# Substitutions in a minibinder against an Onchocercidae BACK domain-containing protein

The starting design was a 76-residue minibinder modelled against a BACK domain-containing protein from Onchocercidae, or possibly one domain of it. Its three helices lay against mostly helical target surfaces, and a short strand paired with a target strand.

Target sequence: MGRLPKYINLSAYDGHAVKTLVGYIQNDDQRSITLSFYALADLIDLSRSLLMLGLLEQLEHILVEIASQKTDYLIQALIIVGSERSIFGGITARQKIERIAATKFQDIVQHKLFGHIPPIIFANVISRCDLNVEKEINVVDAAIVWIWQQEKSLISSALVFSRIRSAFLSHGDRNSIRERLRTLPNGEKLRISFSFKLFFFFVI

Starting binder: EENDNDPNSRWGKLRKQMREAPARKAAREALPKDDTNAGKLKRIWSELDDPDKTIEIPLGPLTGEELAEWRRKNFD

Backbone model:
Amino acid sequence: MGRLPKYINLSAYDGHAVKTLVGYIQNDDQRSITLSFYALADLIDLSRSLLMLGLLEQLEHILVEIASQKTDYLIQALIIVGSERSIFGGITARQKIERIAATKFQDIVQHKLFGHIPPIIFANVISRCDLNVEKEINVVDAAIVWIWQQEKSLISSALVFSRIRSAFLSHGDRNSIRERLRTLPNGEKLRISFSFKLFFFFVI
Amino acid sequence: EENDNDPNSRWGKLRKQMREAPARKAAREALPKDDTNAGKLKRIWSELDDPDKTIEIPLGPLTGEELAEWRRKNFD
């Protein structure tokens, strides 16, 4: 930190997270802290903003361990690492959590908070070569659920559809995409964009 | 291929989720608004079984045995 610190509005953060941070700064003997997931998310963000890199590394390591335990925690971890404040930090932790999500893909798709997974995180998960799905058309169905659950914008929807691995779609599955997209508000625009991607793939 | 008319098929479950999504969104949006990051997450996580769960976070590295004990303490 070689410059004057910029303004950090502590009232924007959870009170337990701020209290815990202050206690951490004041007490070198502390071996552990106890937090809710809400407070953990804010403590990670505070640690990054204040360049407390040792604490940040430990918190992100523990977040990865938390994500591996249960689908509820995996979803929460995906939301935390995909926030705008976190998107450029903790690349290793983010990638580990995305890999867990890829291996447990069916579990997260069935989760009631699935649509809250941030667009870039969902796009990264479905782009992985180790994605655990039986058929790529199931990724199309998952994307439809994701879009519908939280009324995703055209831009977010197009990002996710751009990552669907069209080489793995059978001709029958590709033909079914129009009907599958019919219920989405932007379904026709997505269908046209996706059809252009398929044409480009086969021409080149 | 699954039977698309079966309500318990993958497609039938998808149609059910699509019908229920507006009501779940409306219920979430009726919660008190809090502009903090934690407040936004609290609204998202309000449907979880234990949204206020606390977890002990070690501040130093754990060995394999310590990590296993930590897992049992916090998740069992």
């Amino acid at each position: 930190m070689g410059r004057l610190p910029k303004y950090i509005n502590l009232s924007a953060y959870d009170g337990h997270a701020v209290k815990t941070l202050v206690g951490y700064i004041q007490n070198d003997d502390q071996r552990s802290i106890t937090l809710s997931f809400y407070a953990l998310a804010d403590l990670i963000d505070l640690s990054r903003s204040l360049l407390m890199l040792g604490l940040l590394e430990q918190l992100e390591h523990i977040l990865v361990e938390i994500a591996s335990q249960k689908t509820d925690y995996l979803i929460q971890a995906l939301i935390i690492v995909g926030s705008e404040r976190s998107i450029f930090g903790g690349i290793t932790a983010r990638q580990k959590i995305e890999r867990i999500a890829a291996t447990k893909f069916q579990d997260i798709v069935q989760h009631k908070l699935f649509g809250h997974i941030p667009p870039i995180i969902f796009a990264n998960v479905i782009s992985r070569c180790d994605l655990n799905v039986e058929k790529e058309i199931n990724v199309v169905d998952a994307a439809i659920v994701w879009i519908w659950q939280q009324e995703k914008s055209l831009i977010s929807s197009a990002l996710v559809f751009s990552r669907i691995r069209s080489a793995f779609l059978s001709h029958g599955d590709r033909n079914s995409i129009r009907e599958r997209l019919r219920t989405l508000p932007n379904g026709e625009k997505l269908r046209i964009s996706f059809s252009f991607k398929l044409f480009f793939f086969f021409v080149i | 291929e699954e039977n698309d008319n079966d309500p318990n098929s993958r497609w039938g479950k998808l149609r059910k989720q699509m019908r229920e999504a507006p009501a779940r969104k409306a219920a979430r949006e009726a919660l008190p608004k809090d502009d903090t990051n934690a407040g936004k997450l609290k609204r998202i996580w309000s449907e979880l079984d234990d949204p206020d769960k606390t977890i002990e976070i070690p501040l130093g590295p754990l060995t394999g045995e310590e990590l296993a004990e930590w897992r049992r303490k916090n998740f069992d």

Binder helix 1 ran past target D141 and W148, helix 2 covered target Y38 and Q76, and helix 3 rested on target I62 and I66. Binder I55, I57 and L59 formed backbone hydrogen bonds with target L35, I33 and R31, respectively.

All structures and effects on binding were computed, so they are plausible estimates rather than measurements. Each mutant was built from and compared with the best design so far, called the incumbent.

## 1. A21D

The predicted grip of the A21D mutant on the target loosened, and it was dropped. The helix 1 alanine had rested against target W148, whereas aspartate found no lasting partner, and the helix also lost contacts with target D141, Q149 and R180. A carboxylate was probably costly to bury beside the aromatic ring.

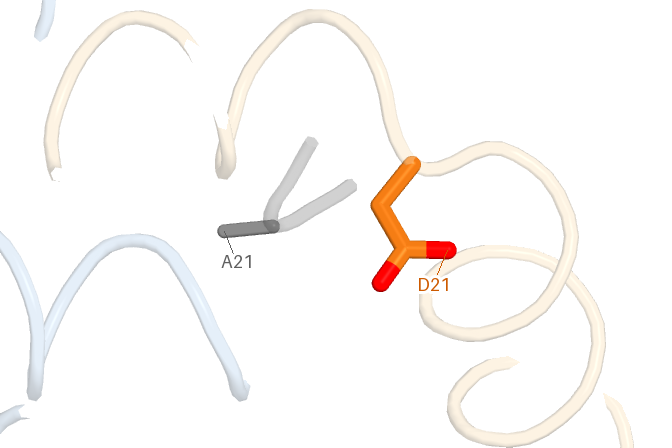
A21D is shown with the old binder laid onto the new pose, the old side chain gray and the new orange; target residues, blue in close-ups, are too distant to be drawn. Here and below, any dashes link polar atoms that lie close in one sampled model; the discussion ignores those that don't recur across predictions.

## 2. A21I

In the A21I mutant, the modelled bond with the target was about as strong as in the incumbent, which was retained. Isoleucine touched target W148 and Q149, while binder Q17 lost its hydrogen bond to the latter. The site apparently accepted nonpolar bulk more readily than negative charge.

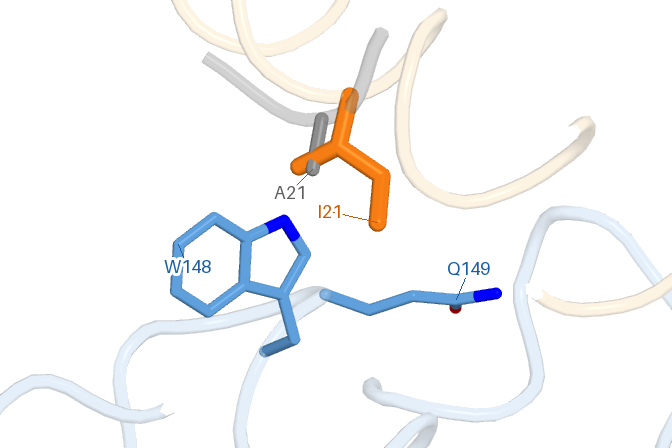
A21I is shown with target W148 and Q149.

## 3. L59F

According to the prediction, L59F bound much like the incumbent, and it was not kept. Phenylalanine preserved this loop residue's contacts and reached target T20, but binder I57 lost packing against target I33 and I62, perhaps cancelling any benefit.

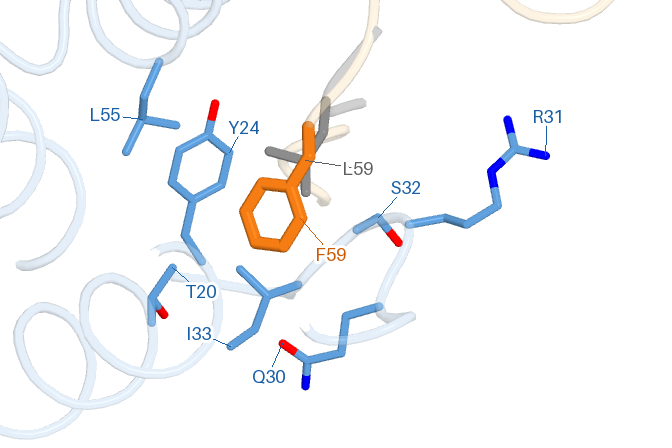
L59F is shown with target T20, Y24, R31 and I33.

## 4. F75Y

The computed grip weakened with F75Y, so phenylalanine stayed. In helix 3, tyrosine still touched target Q69 and Y73, but both it and binder W70 lost target I66. The added hydroxyl may have shifted the rings off this hydrophobic residue.

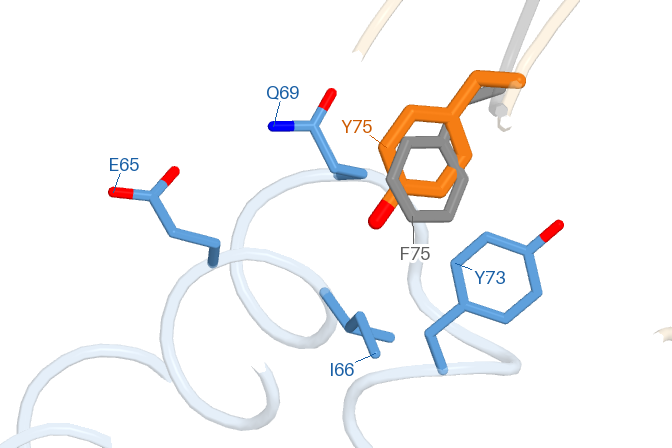
F75Y is shown with target I66, Q69 and Y73.

## 5. E47W

With E47W, predicted binding was about as strong as before, and the incumbent stood. This helix 2 position exchanged its packing and backbone hydrogen bond with target K112 for packing against target L113. Binder W45 also traded target Y38 and I80 for I79, suggesting rearrangement without net gain.

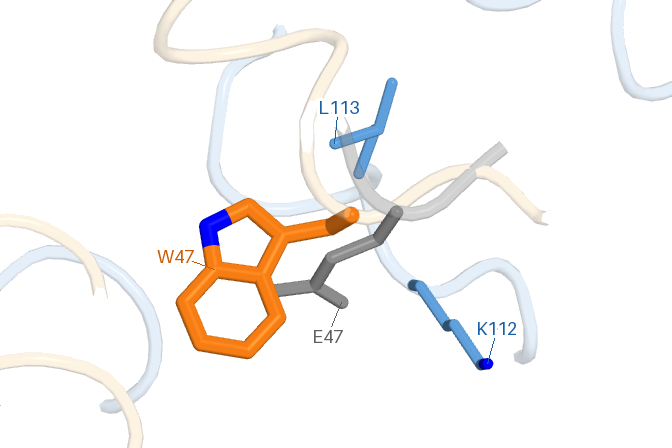
E47W is shown with target K112 and L113.

## 6. R28E

R28E was predicted to bind about as well as the incumbent and was set aside. The helix 1 arginine had lain against target H116 and hydrogen-bonded to target Q150; glutamate hydrogen-bonded to the histidine instead. Positive charge seemed unnecessary here.

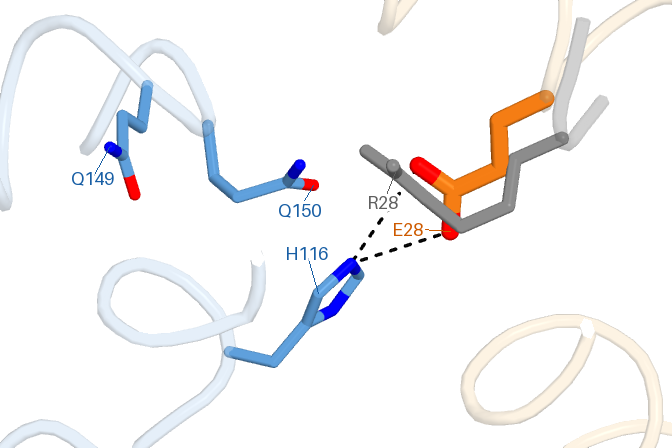
R28E is shown with target H116, Q149 and Q150.

## 7. R24A

The modelled grip of R24A neither tightened nor loosened appreciably, leaving the incumbent in place. Arginine had only grazed target K112 and Q149 from helix 1, and alanine made no persistent contact, so there was probably little to lose.

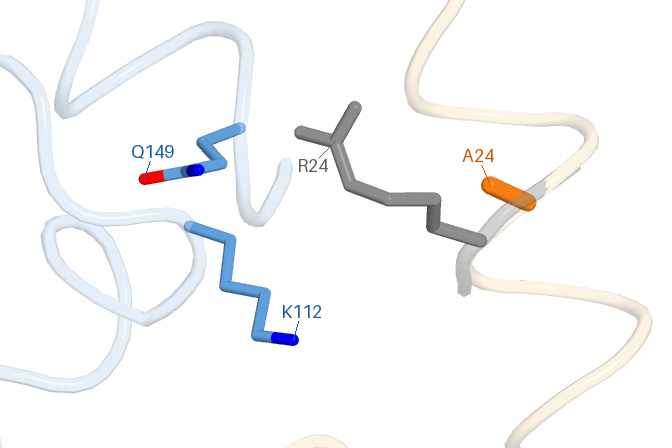
R24A is shown with target K112 and Q149.

## 8. R10K

In the R10K mutant, computed binding roughly matched the incumbent's, and arginine was retained. Lysine gave up the hydrogen bond to target N138 and the salt bridge with target D141. These helix 1 links apparently contributed little, perhaps because water competes well for such polar groups.

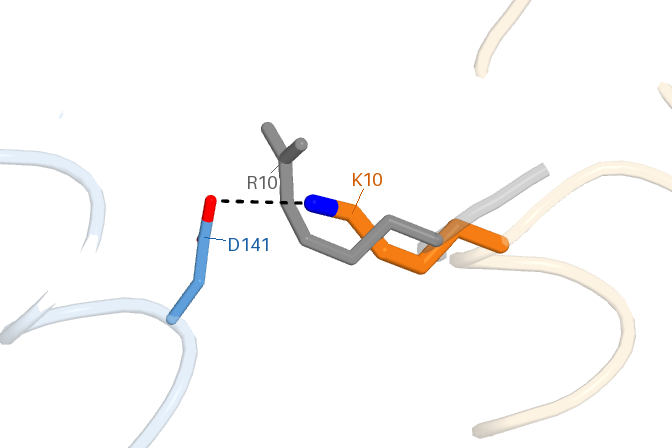
R10K is shown with target D141, the old binder laid onto the new pose.

## 9. G60H

According to the prediction, G60H bound better, and it became the incumbent. Like glycine, histidine hydrogen-bonded through its backbone to target Q58, but it also bonded to the backbone of target Q30. Nearby, binder T54 gained target T34 and binder L59 gained target T20, although packing against target S32 and I33 thinned. The new side chain may have anchored the loop after the strand, and replacing flexible glycine may also have steadied it.

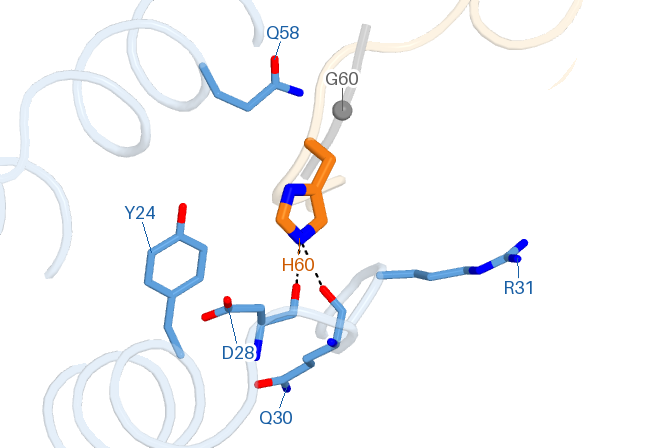
G60H is shown with target Y24, Q30 and Q58.

## 10. K53V

K53V left the predicted grip of the G60H incumbent essentially unchanged and was not adopted. In the loop before the strand, lysine had leaned on target Y73. Valine met target F37 instead, while binder I55 took up the tyrosine, a seemingly even exchange.

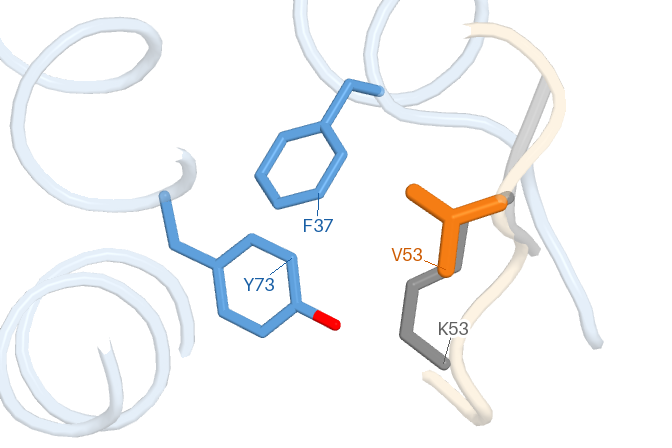
K53V is shown with target F37 and Y73.

## 11. Q17N

With Q17N, the modelled association was about as strong as in the incumbent, which remained. In that design, the helix 1 glutamine only brushed target V145 and Q149. The shorter asparagine hydrogen-bonded to target Q149, apparently too modest an addition to matter.

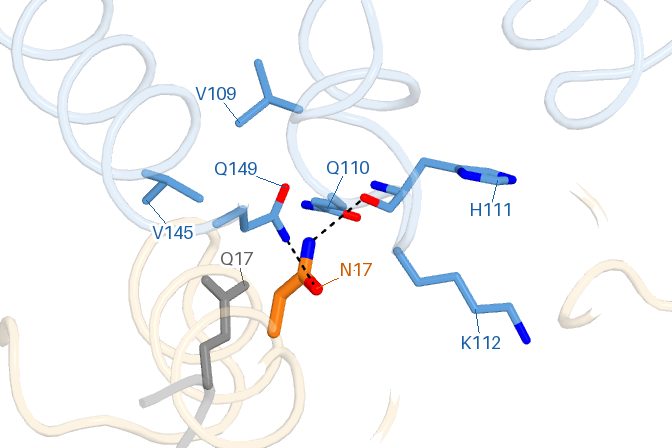
Q17N is shown with target Q110, V145 and Q149.

## 12. K53R

K53R was predicted to bind much as the incumbent did, so lysine stayed. Arginine kept the packing against target Y73 and added a hydrogen bond to it. Together with K53V, this suggested a permissive position.

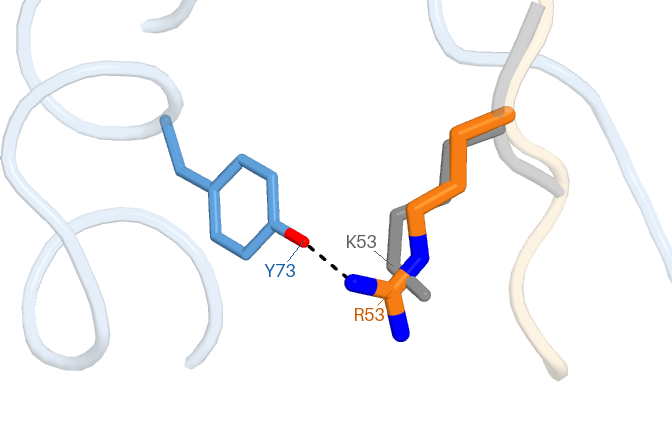
K53R is shown with target Y73.

## 13. E47Y

The computed hold of E47Y on the target slackened, and the mutant was discarded. Tyrosine kept the backbone hydrogen bond to target K112 but moved its packing to target L113. Hydrogen bonds from binder N37 to target D42 and from binder P51 to target Y38 disappeared. Since tryptophan had been tolerated, albeit before G60H, these indirect losses seemed a likelier cause than ring size.

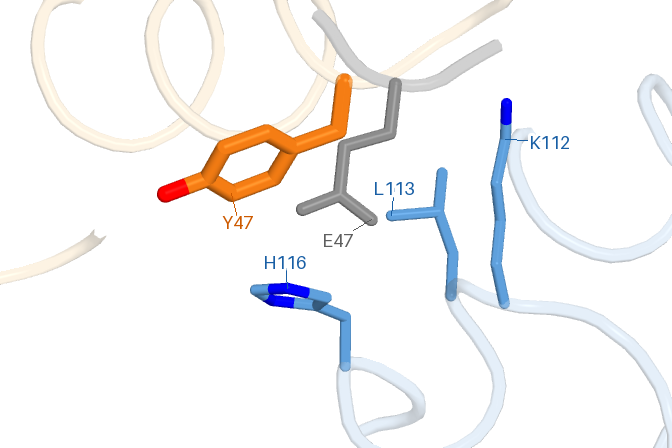
E47Y is shown with target K112, L113 and H116.

## 14. W45F

In the W45F mutant, the predicted bond with the target was stronger, and the substitution joined G60H in the incumbent. The helix 2 tryptophan had spanned target F37, Y38, Q76 and I80; phenylalanine settled against target Q76 and I79. Binder A38 gained target Y38 and binder I55 gained target Y73, although binder P51 lost its hydrogen bond. The smaller ring may have let neighbouring segments sit more snugly.

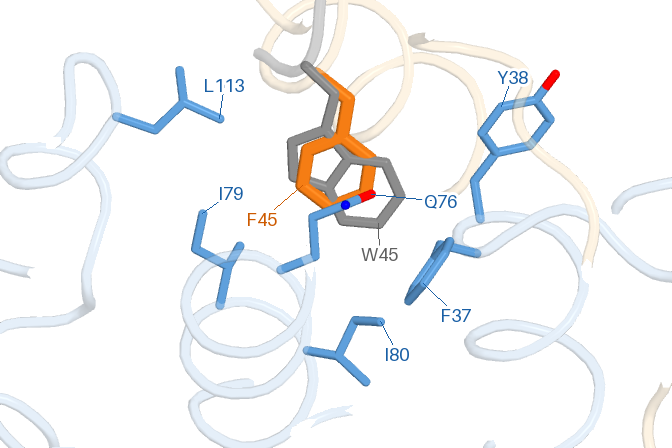
W45F is shown with target F37, Y38, Q76, I79 and I80.

## 15. W70F

According to the prediction, W70F bound worse than the incumbent, and it was rejected. The helix 3 tryptophan had covered target I62, E65 and I66, whereas phenylalanine reached only the glutamate. The broader indole was probably needed to shield both isoleucines.

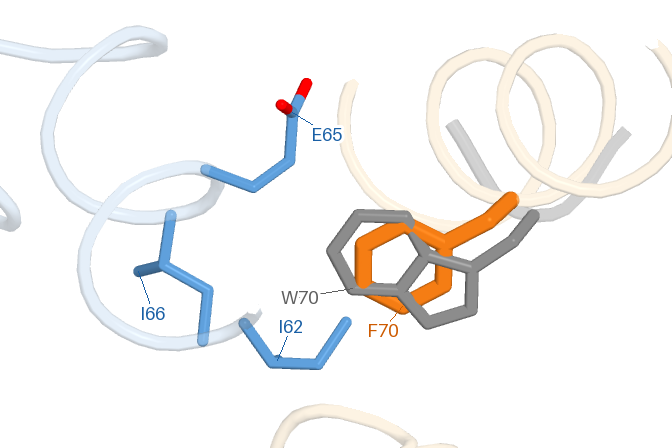
W70F is shown with target I62, E65 and I66.

## 16. D49E

The modelled grip scarcely changed with D49E, which was not carried forward. The loop aspartate had only skimmed target K112, and the longer glutamate found no stable partner, consistent with a peripheral position.

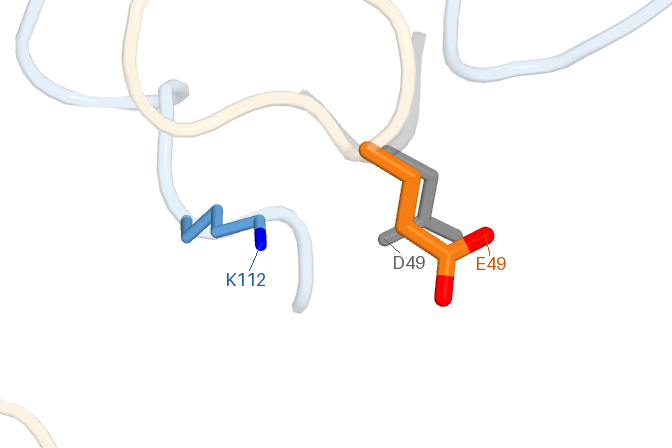
D49E is shown with target K112.

## 17. L67M

For L67M, expected binding strength was close to the incumbent's, and leucine remained. Both side chains lay against target E65 from helix 3, so the similarly sized, nonpolar methionine appeared to do the same job.

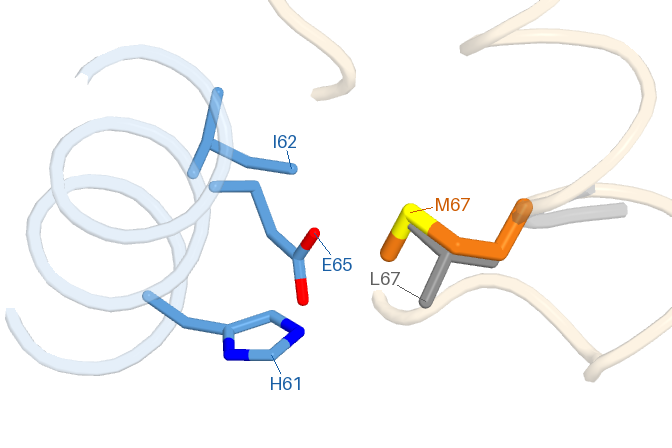
L67M is shown with target H61, I62 and E65.

## 18. F75L

F75L was predicted to bind less well than the incumbent and was dropped. Leucine kept target Q69 and Y73 but, like tyrosine earlier, lost target I66. Contacts also shifted around the binder strand, but the shared loss suggested that reaching this isoleucine mattered.

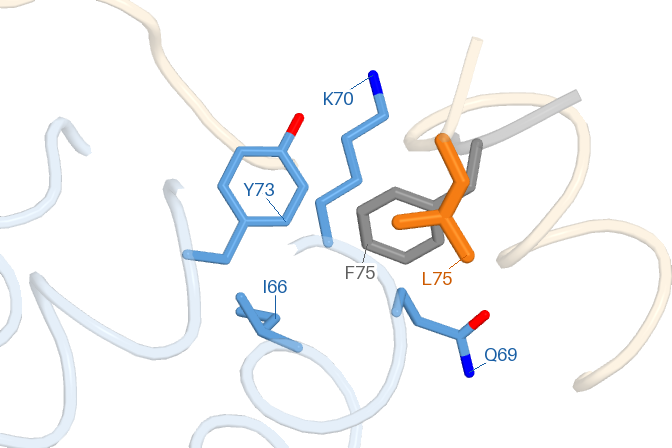
F75L is shown with target I66, Q69 and Y73.

## The final design and what the target favors

The best design was G60H+W45F. It was predicted to bind far better than the starting design, and its interface was modelled with confidence.

Final binder: EENDNDPNSRWGKLRKQMREAPARKAAREALPKDDTNAGKLKRIFSELDDPDKTIEIPLHPLTGEELAEWRRKNFD

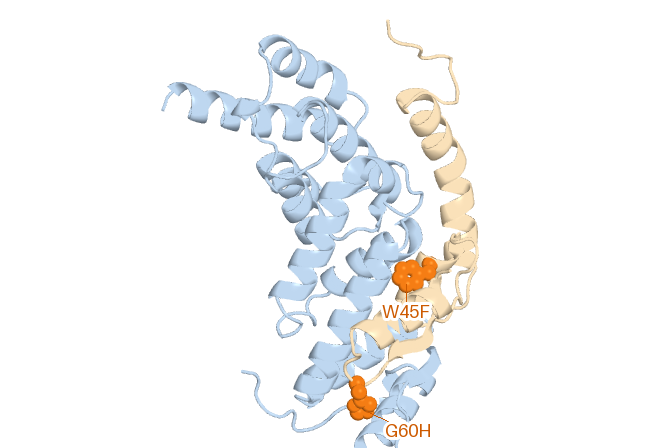
The final complex is shown with the target pale blue, the binder pale orange and the side chains changed by G60H+W45F as orange spheres.

The predictions favored a binder whose helix 3 covered the hydrophobic patch at target I62 and I66, with tryptophan at position 70 and phenylalanine at 75. In helix 2, they preferred phenylalanine to tryptophan at 45, against target Q76 and I79. At binder position 60 they preferred histidine to glycine, although in the final model it rested on target Y24 without its earlier hydrogen bond to target Q30. Strand pairing through binder I55 and I57 persisted, but neither residue was substituted.

Binder positions 10, 17, 24, 28, 49, 53, 59 and 67 tolerated the alternatives tried without benefiting. The predictions argued against aspartate at 21, tyrosine at 47, and above all substitutions at 70 or 75 that gave up contact with target I66.